# Editing an antibody against a DUF7674 protein

The target is a DUF7674 domain-containing protein from Pseudonocardiaceae: MADWRTRAASLLPELTAVVERESWSCHVFLTELWQLALDGHREDDRDLLTRVYGFAHWCFRQEQFLANAAVVSFYEHVFDEWELRDAVAPWLPTEVVDKVRPLWEWRWPQERLSEVDRLLSGSGTPGERAV

The starting binder is an antibody Fv: VH: QVQLQQSGPRLVRPSQTLSLTCAISGDSITSRGVAWSWIRQSPSRGLEWLGRTYYLRSWRNDYAVSVKSRITVNPDTSRNQFTLQLNSVTPEDTALYYCARDYFTDDPYYTDYWGQGTLVTVSS VL: QSALTQPASVSGSPGQSITISCTGTSSLSLLLDYLSWYQQHPDKAPKVLLYDVSKRPSGVSSRFSGSKSGNTASLTISGLQAEDQADYHCSSFVFTSPHVFGGGTKLTVL

The predicted pose of the binder on its target:
């Protein structure tokens, strides 16, 4: 497993104490990181969001364990605060959506899934929502 | 050695609340890296996970979609136990109820200790 | 309906090897990396046999082995013994995800 602790401390140096406290579980760290992203969305803090989503995406591109942790503990939950869905949707890369959408299908009623599909599809341009 | 000891009534009338208690010995309900679940079993549905409680600097819960409107799982740290409350029961809630401990940190993920089981019948 | 599909029953004779399958839909493929198997004798709570598809907890016989191919995990019991007669359940969860369970398989030792 790639050393997510070193990567997190590099991308989010203000969270070094959190990384040390949660060094025992990347799932727990990613769960807390999503709470920080919520604060970033509410305050429209693009620098923080860029680093938070950057770390989650770095995890996603690692070996299977860390990639699965990013999906289950971060990406699966990004639409839990429904009022923020418009702000969240542009931050999700197509490759991430492809991996996490089956989990949403399993959990959500069809109308919610359809609304998220609409937010994420963009005007026919794959990957546009990753910027 | 971890042991989970269940208690609670075995007969509940429809529309009432099913309440069960699971007492933990050999571990703390606030232990890092574990969660405390309720799972039930019936001939028609097999094993069905209902929900969990766990401590990650504060108490958190996850509930199965099928029961989330009716279920509460509560910790009691002073007695080192946790409870299940399932509201508005129907005969479809008749089942053998287990409490259980889950490992849920970074690898592995499985349920290593189960209570003895409590058969709860919901009937008039 | 169970999220994981198992055969309702399997049977074998002492000394044989048998395999029990557990198939998920494509929507559950991520969870199959963390699949566990439980043995349950009559009137007893389930007991874990395997986790992470193929790993054995301390104290579980090496006669129990596991594998995965595509969306199907398999439990293999070699050198079948009378005490192996039980129900077998596959299950998975990852961190705070809901547990999913198969419908269970009754193994009869002939």
């Amino acid at each position: 497993m790639a050393d997510w602790r070193t990567r997190a401390a590099s991308l989010l140096p203000e969270l070094t104490a959190v990384v040390e406290r949660e060094s025992w579980s990347c799932h727990v760290f990613l769960t807390e990181l999503w709470q920080l992203a919520l604060d970033g969305h509410r305050e429209d803090d693009r620098d923080l969001l860029t680093r938070v989503y950057g770390f989650a995406h770095w995890c996603f591109r690692q070996e299977q364990f860390l990639a699965n942790a990013a999906v289950v503990s971060f990406y699966e939950h990004v639409f839990d605060e429904w009022e923020l869905r418009d702000a969240v949707a542009p931050w999700l890369p197509t490759e991430v959506v492809d991996k996490v959408r089956p989990l949403w299908e399993w959990r959500w009623p069809q109308e919610r899934l359809s609304e998220v599909d609409r937010l994420l599809s963009g005007s026919g341009t794959p990957g546009e929502r990753a910027v | 050695q971890v042991q989970l000891q269940q208690s609670g009534p075995r007969l509940v009338r429809p529309s009432q609340t099913l309440s069960l208690t699971c007492a933990i010995s050999g571990d703390s309900i606030t232990s890092r890296g574990v969660a405390w679940s309720w799972i039930r079993q019936s001939p028609s549905r097999g094993l069905e996970w209902l929900g969990r409680t766990y401590y990650l600097r504060s108490w958190r819960n996850d509930y199965a979609v099928s029961v989330k409107s009716r279920i509460t799982v509560n910790p009691d740290t002073s007695r080192n136990q946790f409870t299940l409350q399932l509201n508005s029961v129907t005969p479809e809630d008749t089942a053998l109820y287990y409490c259980a401990r889950d490992y849920f940190t970074d690898d592995p993920y499985y349920t290593d200790y189960w209570g003895q089981g409590t058969l709860v019948t919901v009937s008039s | 309906q169970s999220a994981l599909t198992q055969p309702a029953s399997v049977s074998g004779s002492p000394g044989q090897s048998i395999t029990i399958s557990c198939t998920g839909t494509s929507s559950l493929s991520l969870l199959l990396d963390y699949l566990s198997w439980y043995q349950q004798h009559p009137d007893k709570a389930p007991k874990v046999l395997l986790y992470d598809v193929s790993k054995r907890p301390s104290g579980v016989s090496s006669r129990f082995s596991g594998s995965k191919s595509g969306n199907t995990a398999s439990l293999t019991i070699s050198g079948l013994q009378a005490e192996d007669q039980a129900d077998y359940h596959c299950s998975s969860f990852v961190f705070t995800s809901p547990h999913v369970f198969g419908g269970g398989t009754k193994l009869t030792v002939l």

Binder residues are marked HC (heavy chain) or LC (light chain), and unmarked residues belong to the target. Numbering runs sequentially along each chain and follows no antibody convention. All structures and binding effects here are inferred by computation rather than observed.

The site has two adjoining regions. The HC loops gather around a target loop containing Trp24 and Ser25, with the charged Arg21, Glu22 and Glu32 nearby. The LC loops cover a helical surface that includes Asn68, Val71, Val72 and Trp106. Both chains reach His27 and Val28.

Each mutant is built from, and compared with, the best design so far, called the parent sequence.

## Mutant 1

LC Ser27Val with LC Leu30His is predicted to be very harmful. In the parent sequence, LC Ser27 rests against Pro102, while LC Leu30 lies across Asn68, Val71 and Val72. The mutant cannot be placed reliably on the target, so its contacts are unknown. A polar histidine may suit the valine patch poorly, although either edit could be responsible.

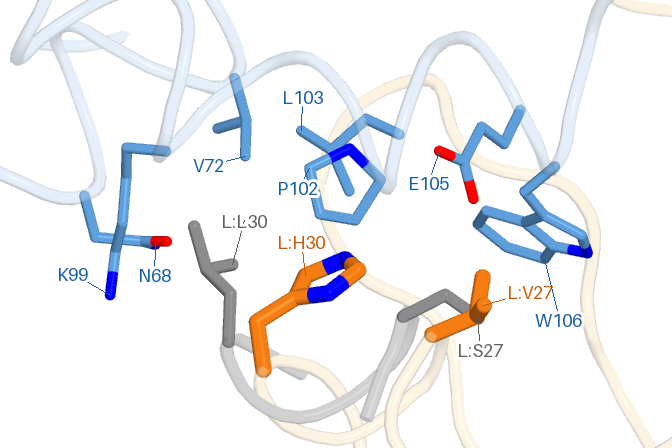
LC Leu30His and LC Ser27Val near Asn68, Val72 and Pro102, with old side chains gray, new ones orange and target residues blue. Here and below, any dashes link polar atoms that lie close in one sampled model; the text goes by what most predictions agree on, which may be fewer bonds.

## Mutant 2

With HC Thr105Leu and HC Tyr109Lys, the modelled interface deteriorates sharply. Before editing, HC Thr105 touches Trp24, and HC Tyr109 both lies against His27 and hydrogen-bonds to it. No dependable arrangement emerges afterward. Replacing an aromatic ring with a flexible, charged chain plausibly disrupts the His27 contact, but the larger leucine may also contribute.

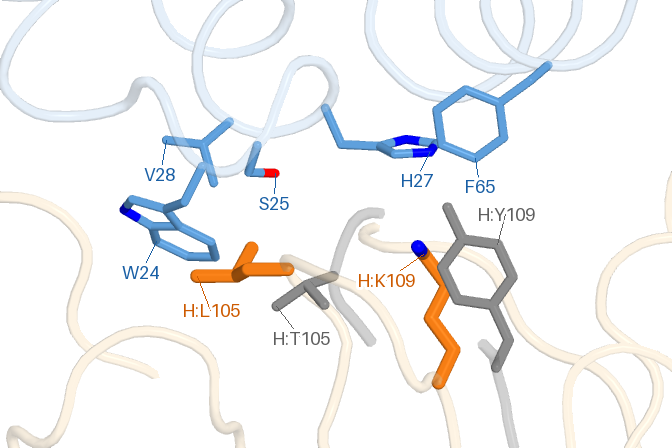
HC Tyr109Lys and HC Thr105Leu beside Trp24, Ser25 and His27.

## Mutant 3

The predicted effect of HC Arg57Tyr and LC Val100Thr is strongly negative. HC Arg57 originally forms salt bridges with Glu22 and Glu32, despite sitting near the similarly charged Arg21, and LC Val100 meets Trp106. Tyrosine substitutes a rigid, neutral ring, while threonine adds polarity at a nonpolar contact. The mutant's position is too uncertain to show which matters.

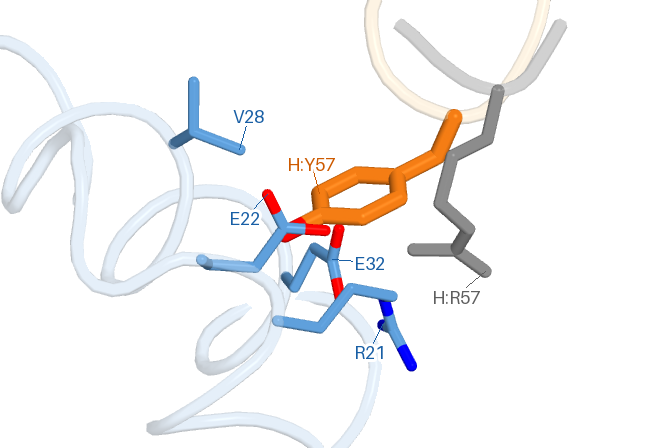
HC Arg57Tyr near Arg21, Glu22 and Glu32, with the mutant overlaid on the parent's pose.

## Mutant 4

Combining HC Arg32Lys with HC Thr105Trp has a large negative predicted effect. Both original side chains lean on Trp24, and the mutant yields no trustworthy complex. Lysine preserves the positive charge, whereas tryptophan adds considerable bulk, so crowding near Trp24 is one possible explanation.

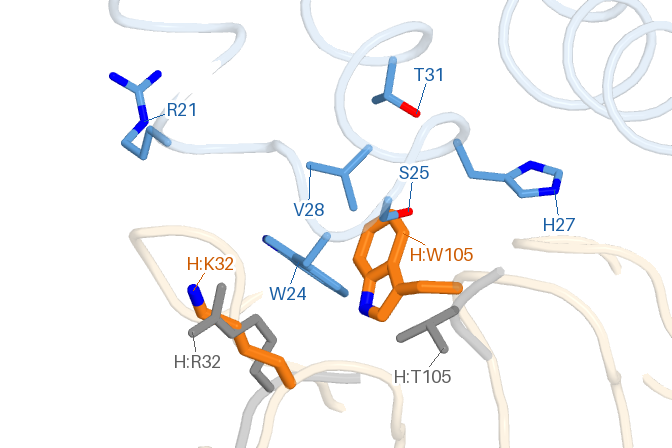
HC Arg32Lys and HC Thr105Trp around Arg21, Trp24 and Val28.

## Mutant 5

LC Ser27Lys and LC Phe95Gln cause the modelled interface to deteriorate severely. The parent sequence places LC Ser27 against Pro102 and the LC Phe95 ring against His27 and Val28. The new contacts cannot be assigned with confidence. Glutamine probably replaces that broad nonpolar surface poorly, though its effect cannot be separated from that of the added charge.

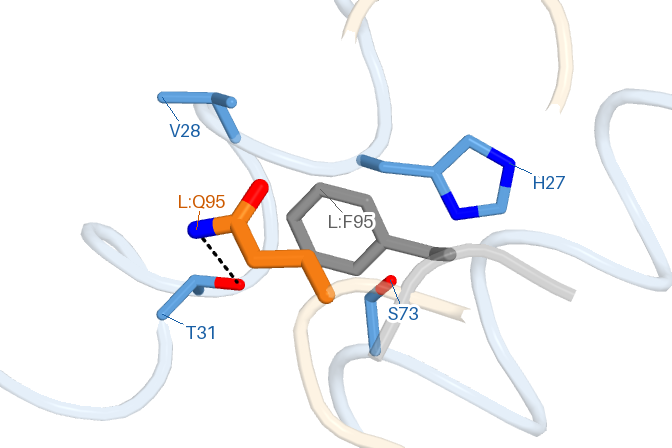
LC Phe95Gln beside His27, Val28, Thr31 and Ser73.

## Mutant 6

With LC Leu30Ile and LC Thr96Pro, the modelled interface improves greatly. LC Ile30 keeps the contacts with Asn68, Val71 and Val72 and also reaches Leu103. Where LC Thr96 only grazes Hi​s77, proline settles against Thr31, Ser73 and His77.

The binder shifts as well. HC Leu56 now meets Glu32, HC Phe104 meets Val28, and HC Tyr109 hydrogen-bonds to Ser25. HC Arg57 escapes the nearby charge of Arg21 but gives up its Glu22 salt bridge, and HC Asp106 no longer rests on Ser25.

Isoleucine's branching may fit the hydrophobic patch better, and proline may hold its loop in a complementary shape. Neither edit can be credited alone, and both are carried forward in the new parent sequence.

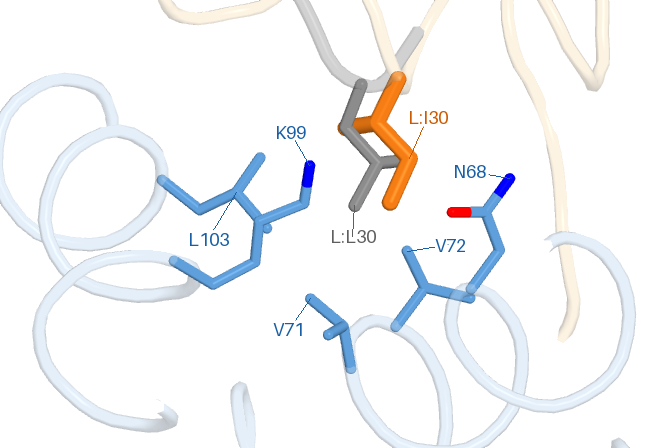
LC Leu30Ile among Asn68, Val71, Val72 and Leu103.

## Mutant 7

HC Arg32Tyr with LC Val100Tyr is predicted to be harmless but offers no clear gain, so the parent sequence stays. In the shifted complex, HC Arg32 forms a salt bridge with Glu22. Tyrosine instead hydrogen-bonds to Arg21 and Glu22 and lies against them and Trp24. Meanwhile, LC Tyr100 keeps little of valine's contact with Trp106, and LC Leu31 loses its own. The gains and losses may cancel.

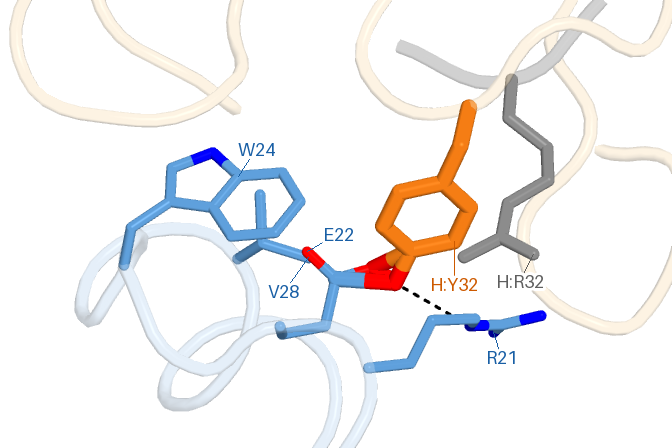
HC Arg32Tyr beside Arg21, Glu22 and Trp24.

## Mutant 8

For HC Thr105Asp and LC Pro96Met, the predicted effect is strongly negative. Aspartate, like the threonine it replaces, only brushes Trp24. Methionine retains Thr31 but loses proline's contacts with Ser73 and His77. Among other changes, LC Tyr34 leaves Val72 and HC Arg57 again approaches Arg21, although HC Asp106 gains contacts with Ser25 and Cys26. Losing proline's compact fit is a likely cause, but the added negative charge may also count.

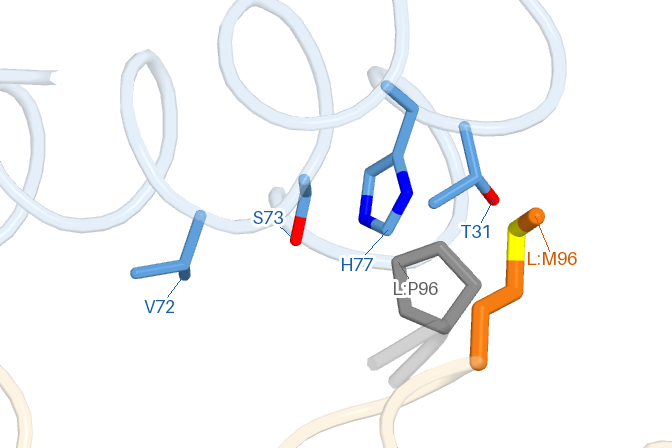
LC Pro96Met near Thr31, Ser73 and His77.

## Mutant 9

HC Phe104Ile and HC Thr105Val are together predicted to be harmful. HC Phe104 sits against Val28, whereas isoleucine merely skims Trp24, Ser25 and Val28. HC Val105 makes fuller contact with Trp24 than threonine does. That gain apparently fails to compensate for losing the reach of the aromatic ring.

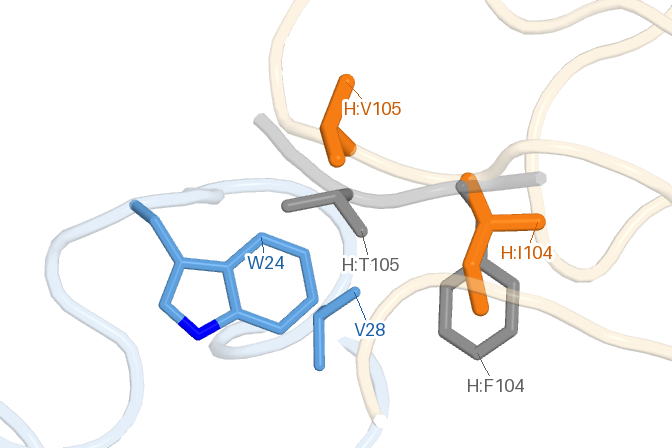
HC Thr105Val and HC Phe104Ile beside Trp24 and Val28.

## Mutant 10

After LC Tyr34Phe and LC Phe95Tyr, the modelled interface deteriorates greatly. In the parent sequence, LC Tyr34 hydrogen-bonds to His27 and touches both His27 and Val72. LC Phe95 rests on Thr31, with a backbone hydrogen bond to Ser73. The mutant has no reliable placement. One ring loses a hydroxyl and the other gains one, which could remove a useful hydrogen bond, put a polar group where it fits badly, or both.

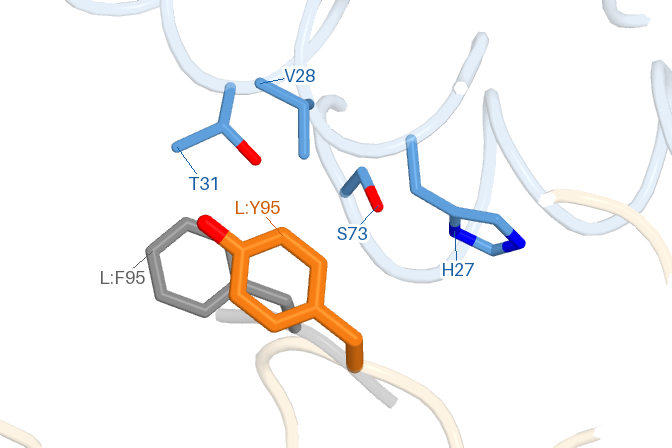
LC Phe95Tyr near His27, Val28, Thr31 and Ser73.

## Mutant 11

Pairing HC Arg32Gln with LC Phe95Gly is predicted to be very harmful. Glutamine cannot preserve the Glu22 salt bridge, and glycine removes the ring that meets Thr31 while making the backbone more flexible. The resulting geometry is uncertain. Since mutant 7 tolerates losing the same salt bridge, suspicion falls more on the glycine.

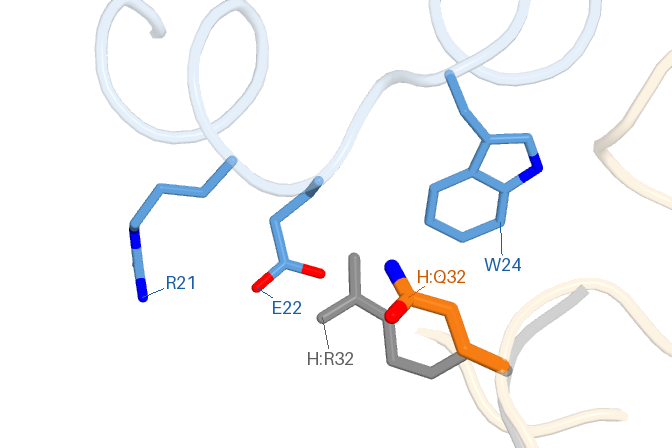
HC Arg32Gln near Arg21, Glu22 and Trp24, with the mutant superimposed on the parent's pose.

## Mutant 12

LC Tyr34Ile and LC Pro96Ser have a large negative predicted effect. Isoleucine cannot reproduce tyrosine's hydrogen bond to His27, and serine lacks the ring that fits against Thr31, Ser73 and His77. With no credible complex to inspect, disruption of either contact or both remains an inference.

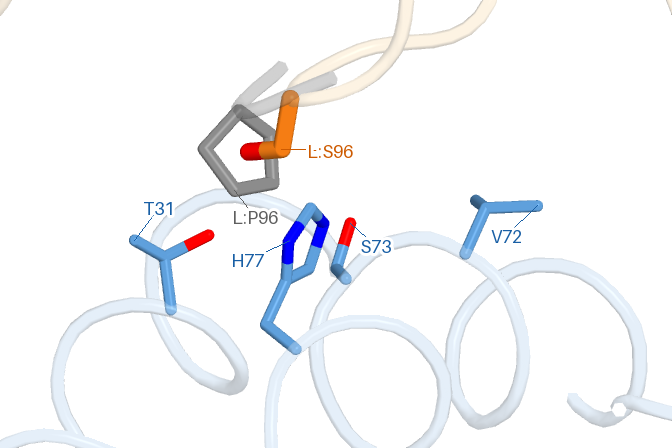
LC Pro96Ser beside Thr31, Val72, Ser73 and His77.

## Mutant 13

With HC Leu56Phe and HC Thr105Ser, the predicted effect is roughly neutral, and the parent sequence is retained. HC Leu56 touches Trp24 and Glu32, while phenylalanine keeps Glu32 and exchanges Trp24 for Glu22 and Val28. Serine drops threonine's faint contact with Trp24, and LC Leu31 parts from Trp106. The larger ring seems to be accommodated, and its new contacts may offset these losses.

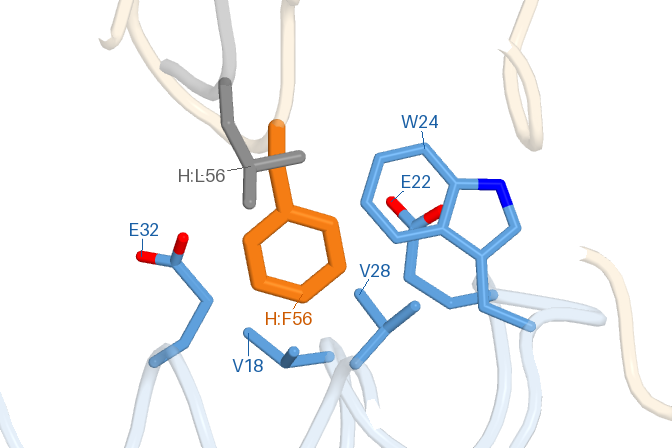
HC Leu56Phe among Glu22, Trp24, Val28 and Glu32.

## Mutant 14

HC Leu56Ile and LC Ser97Thr make the modelled interface deteriorate. Isoleucine contacts Val28 in place of Trp24 and Glu32. LC Ser97 hydrogen-bonds to Glu76 and His77, but threonine lies against Val72 instead. Elsewhere, HC Arg57 moves up to Arg21, HC Tyr109 loses its bond to Ser25, and LC Tyr34 leaves Val72. Both edits add a branch next to the backbone, which may redirect otherwise similar side chains.

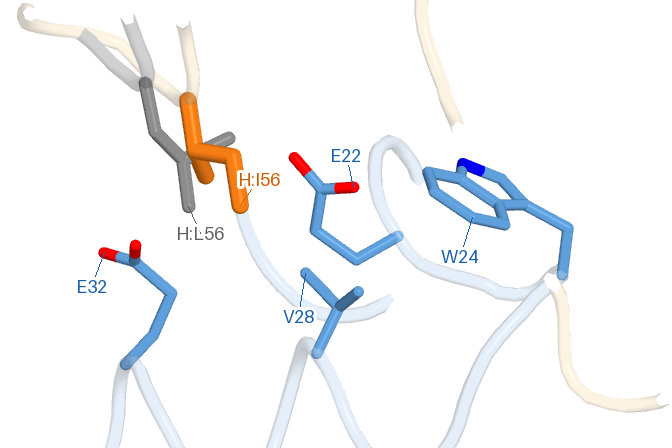
HC Leu56Ile near Trp24, Val28 and Glu32.

## Mutant 15

The combination of HC Phe104Val and LC Tyr34Asn is predicted to be highly harmful. It removes the HC ring that meets Val28 and the LC ring that spans His27 and Val72. The shorter replacements probably cannot fill those spaces, although the mutant is placed too uncertainly to confirm this.

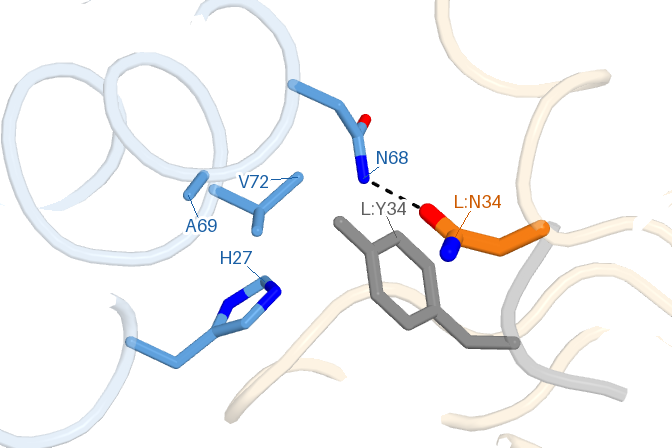
LC Tyr34Asn beside His27, Asn68 and Val72.

## Mutant 16

HC Arg32Ser with HC Arg57Leu is predicted to be helpful, and both edits are carried forward. HC Arg32 trades its Glu22 salt bridge for a serine hydrogen bond to Trp24. HC Arg57 trades its Glu32 salt bridge for a leucine contact with Ala17.

HC Tyr54 and HC Phe104 now close against Trp24, and the backbones of HC Phe104 and Ser25 form a hydrogen bond. LC Leu28 loses contact with Leu103, as does LC Leu31 with Trp106. Exposed salt bridges often contribute little because water competes for the charges, and the smaller side chains may let the HC fit the target loop more closely. The share of each edit is unknown.

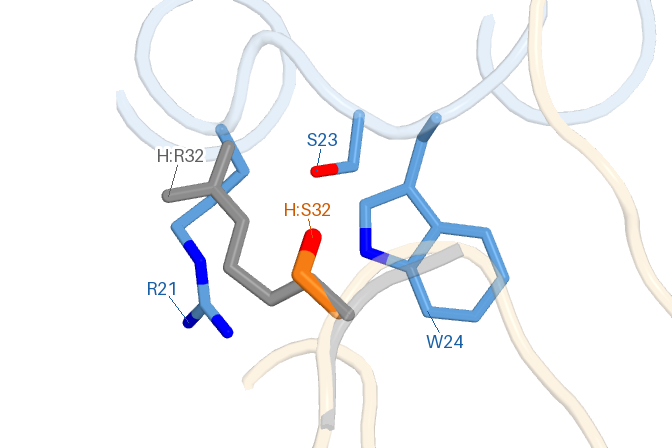
HC Arg32Ser near Arg21, Ser23 and Trp24, with the earlier binder overlaid on the new pose.

## What the target wants from a binder

The best design overall is mutant 16, which carries LC Leu30Ile, LC Thr96Pro, HC Arg32Ser and HC Arg57Leu: VH: QVQLQQSGPRLVRPSQTLSLTCAISGDSITSSGVAWSWIRQSPSRGLEWLGRTYYLLSWRNDYAVSVKSRITVNPDTSRNQFTLQLNSVTPEDTALYYCARDYFTDDPYYTDYWGQGTLVTVSS VL: QSALTQPASVSGSPGQSITISCTGTSSLSILLDYLSWYQQHPDKAPKVLLYDVSKRPSGVSSRFSGSKSGNTASLTISGLQAEDQADYHCSSFVFPSPHVFGGGTKLTVL

Its interface is modelled with confidence and is predicted to be far better than the starting one.

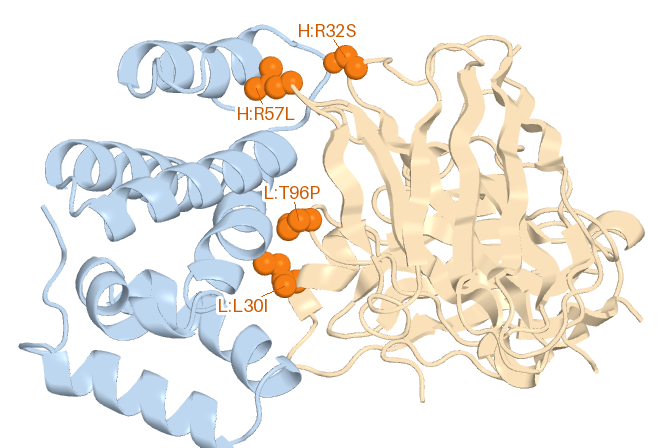
The final complex, with the target pale blue, the binder pale orange and side chains that differ from the start shown as orange spheres.

On the helical surface, the predictions favor closely fitted nonpolar side chains: LC Ile30 against Val71, Val72 and Leu103, and LC Pro96 against Thr31, Ser73 and His77. They also favor keeping the aromatic LC Phe95 over His27, Val28 and Thr31, and LC Tyr34 with its hydrogen bond to His27. LC Asp33 supplies polar contacts with Gln64 and Asn68.

Around Trp24, they favor a small polar residue at HC 32, hydrophobic residues at HC 56 and HC 57, and aromatic rings at HC 54 and HC 104. Charge still has a place, since HC Arg60 pairs with Glu32 and HC Asp106 with Arg5.

Because the edits come in pairs, warnings about single positions are tentative. The predictions argue against replacing LC Tyr34, LC Phe95 or LC Pro96, shrinking HC Phe104, making LC 30 polar, or adding bulk or charge at HC 105. They favor preserving these shapes closely, as even changes of a hydroxyl or a branch point can accompany a poorer modelled interface.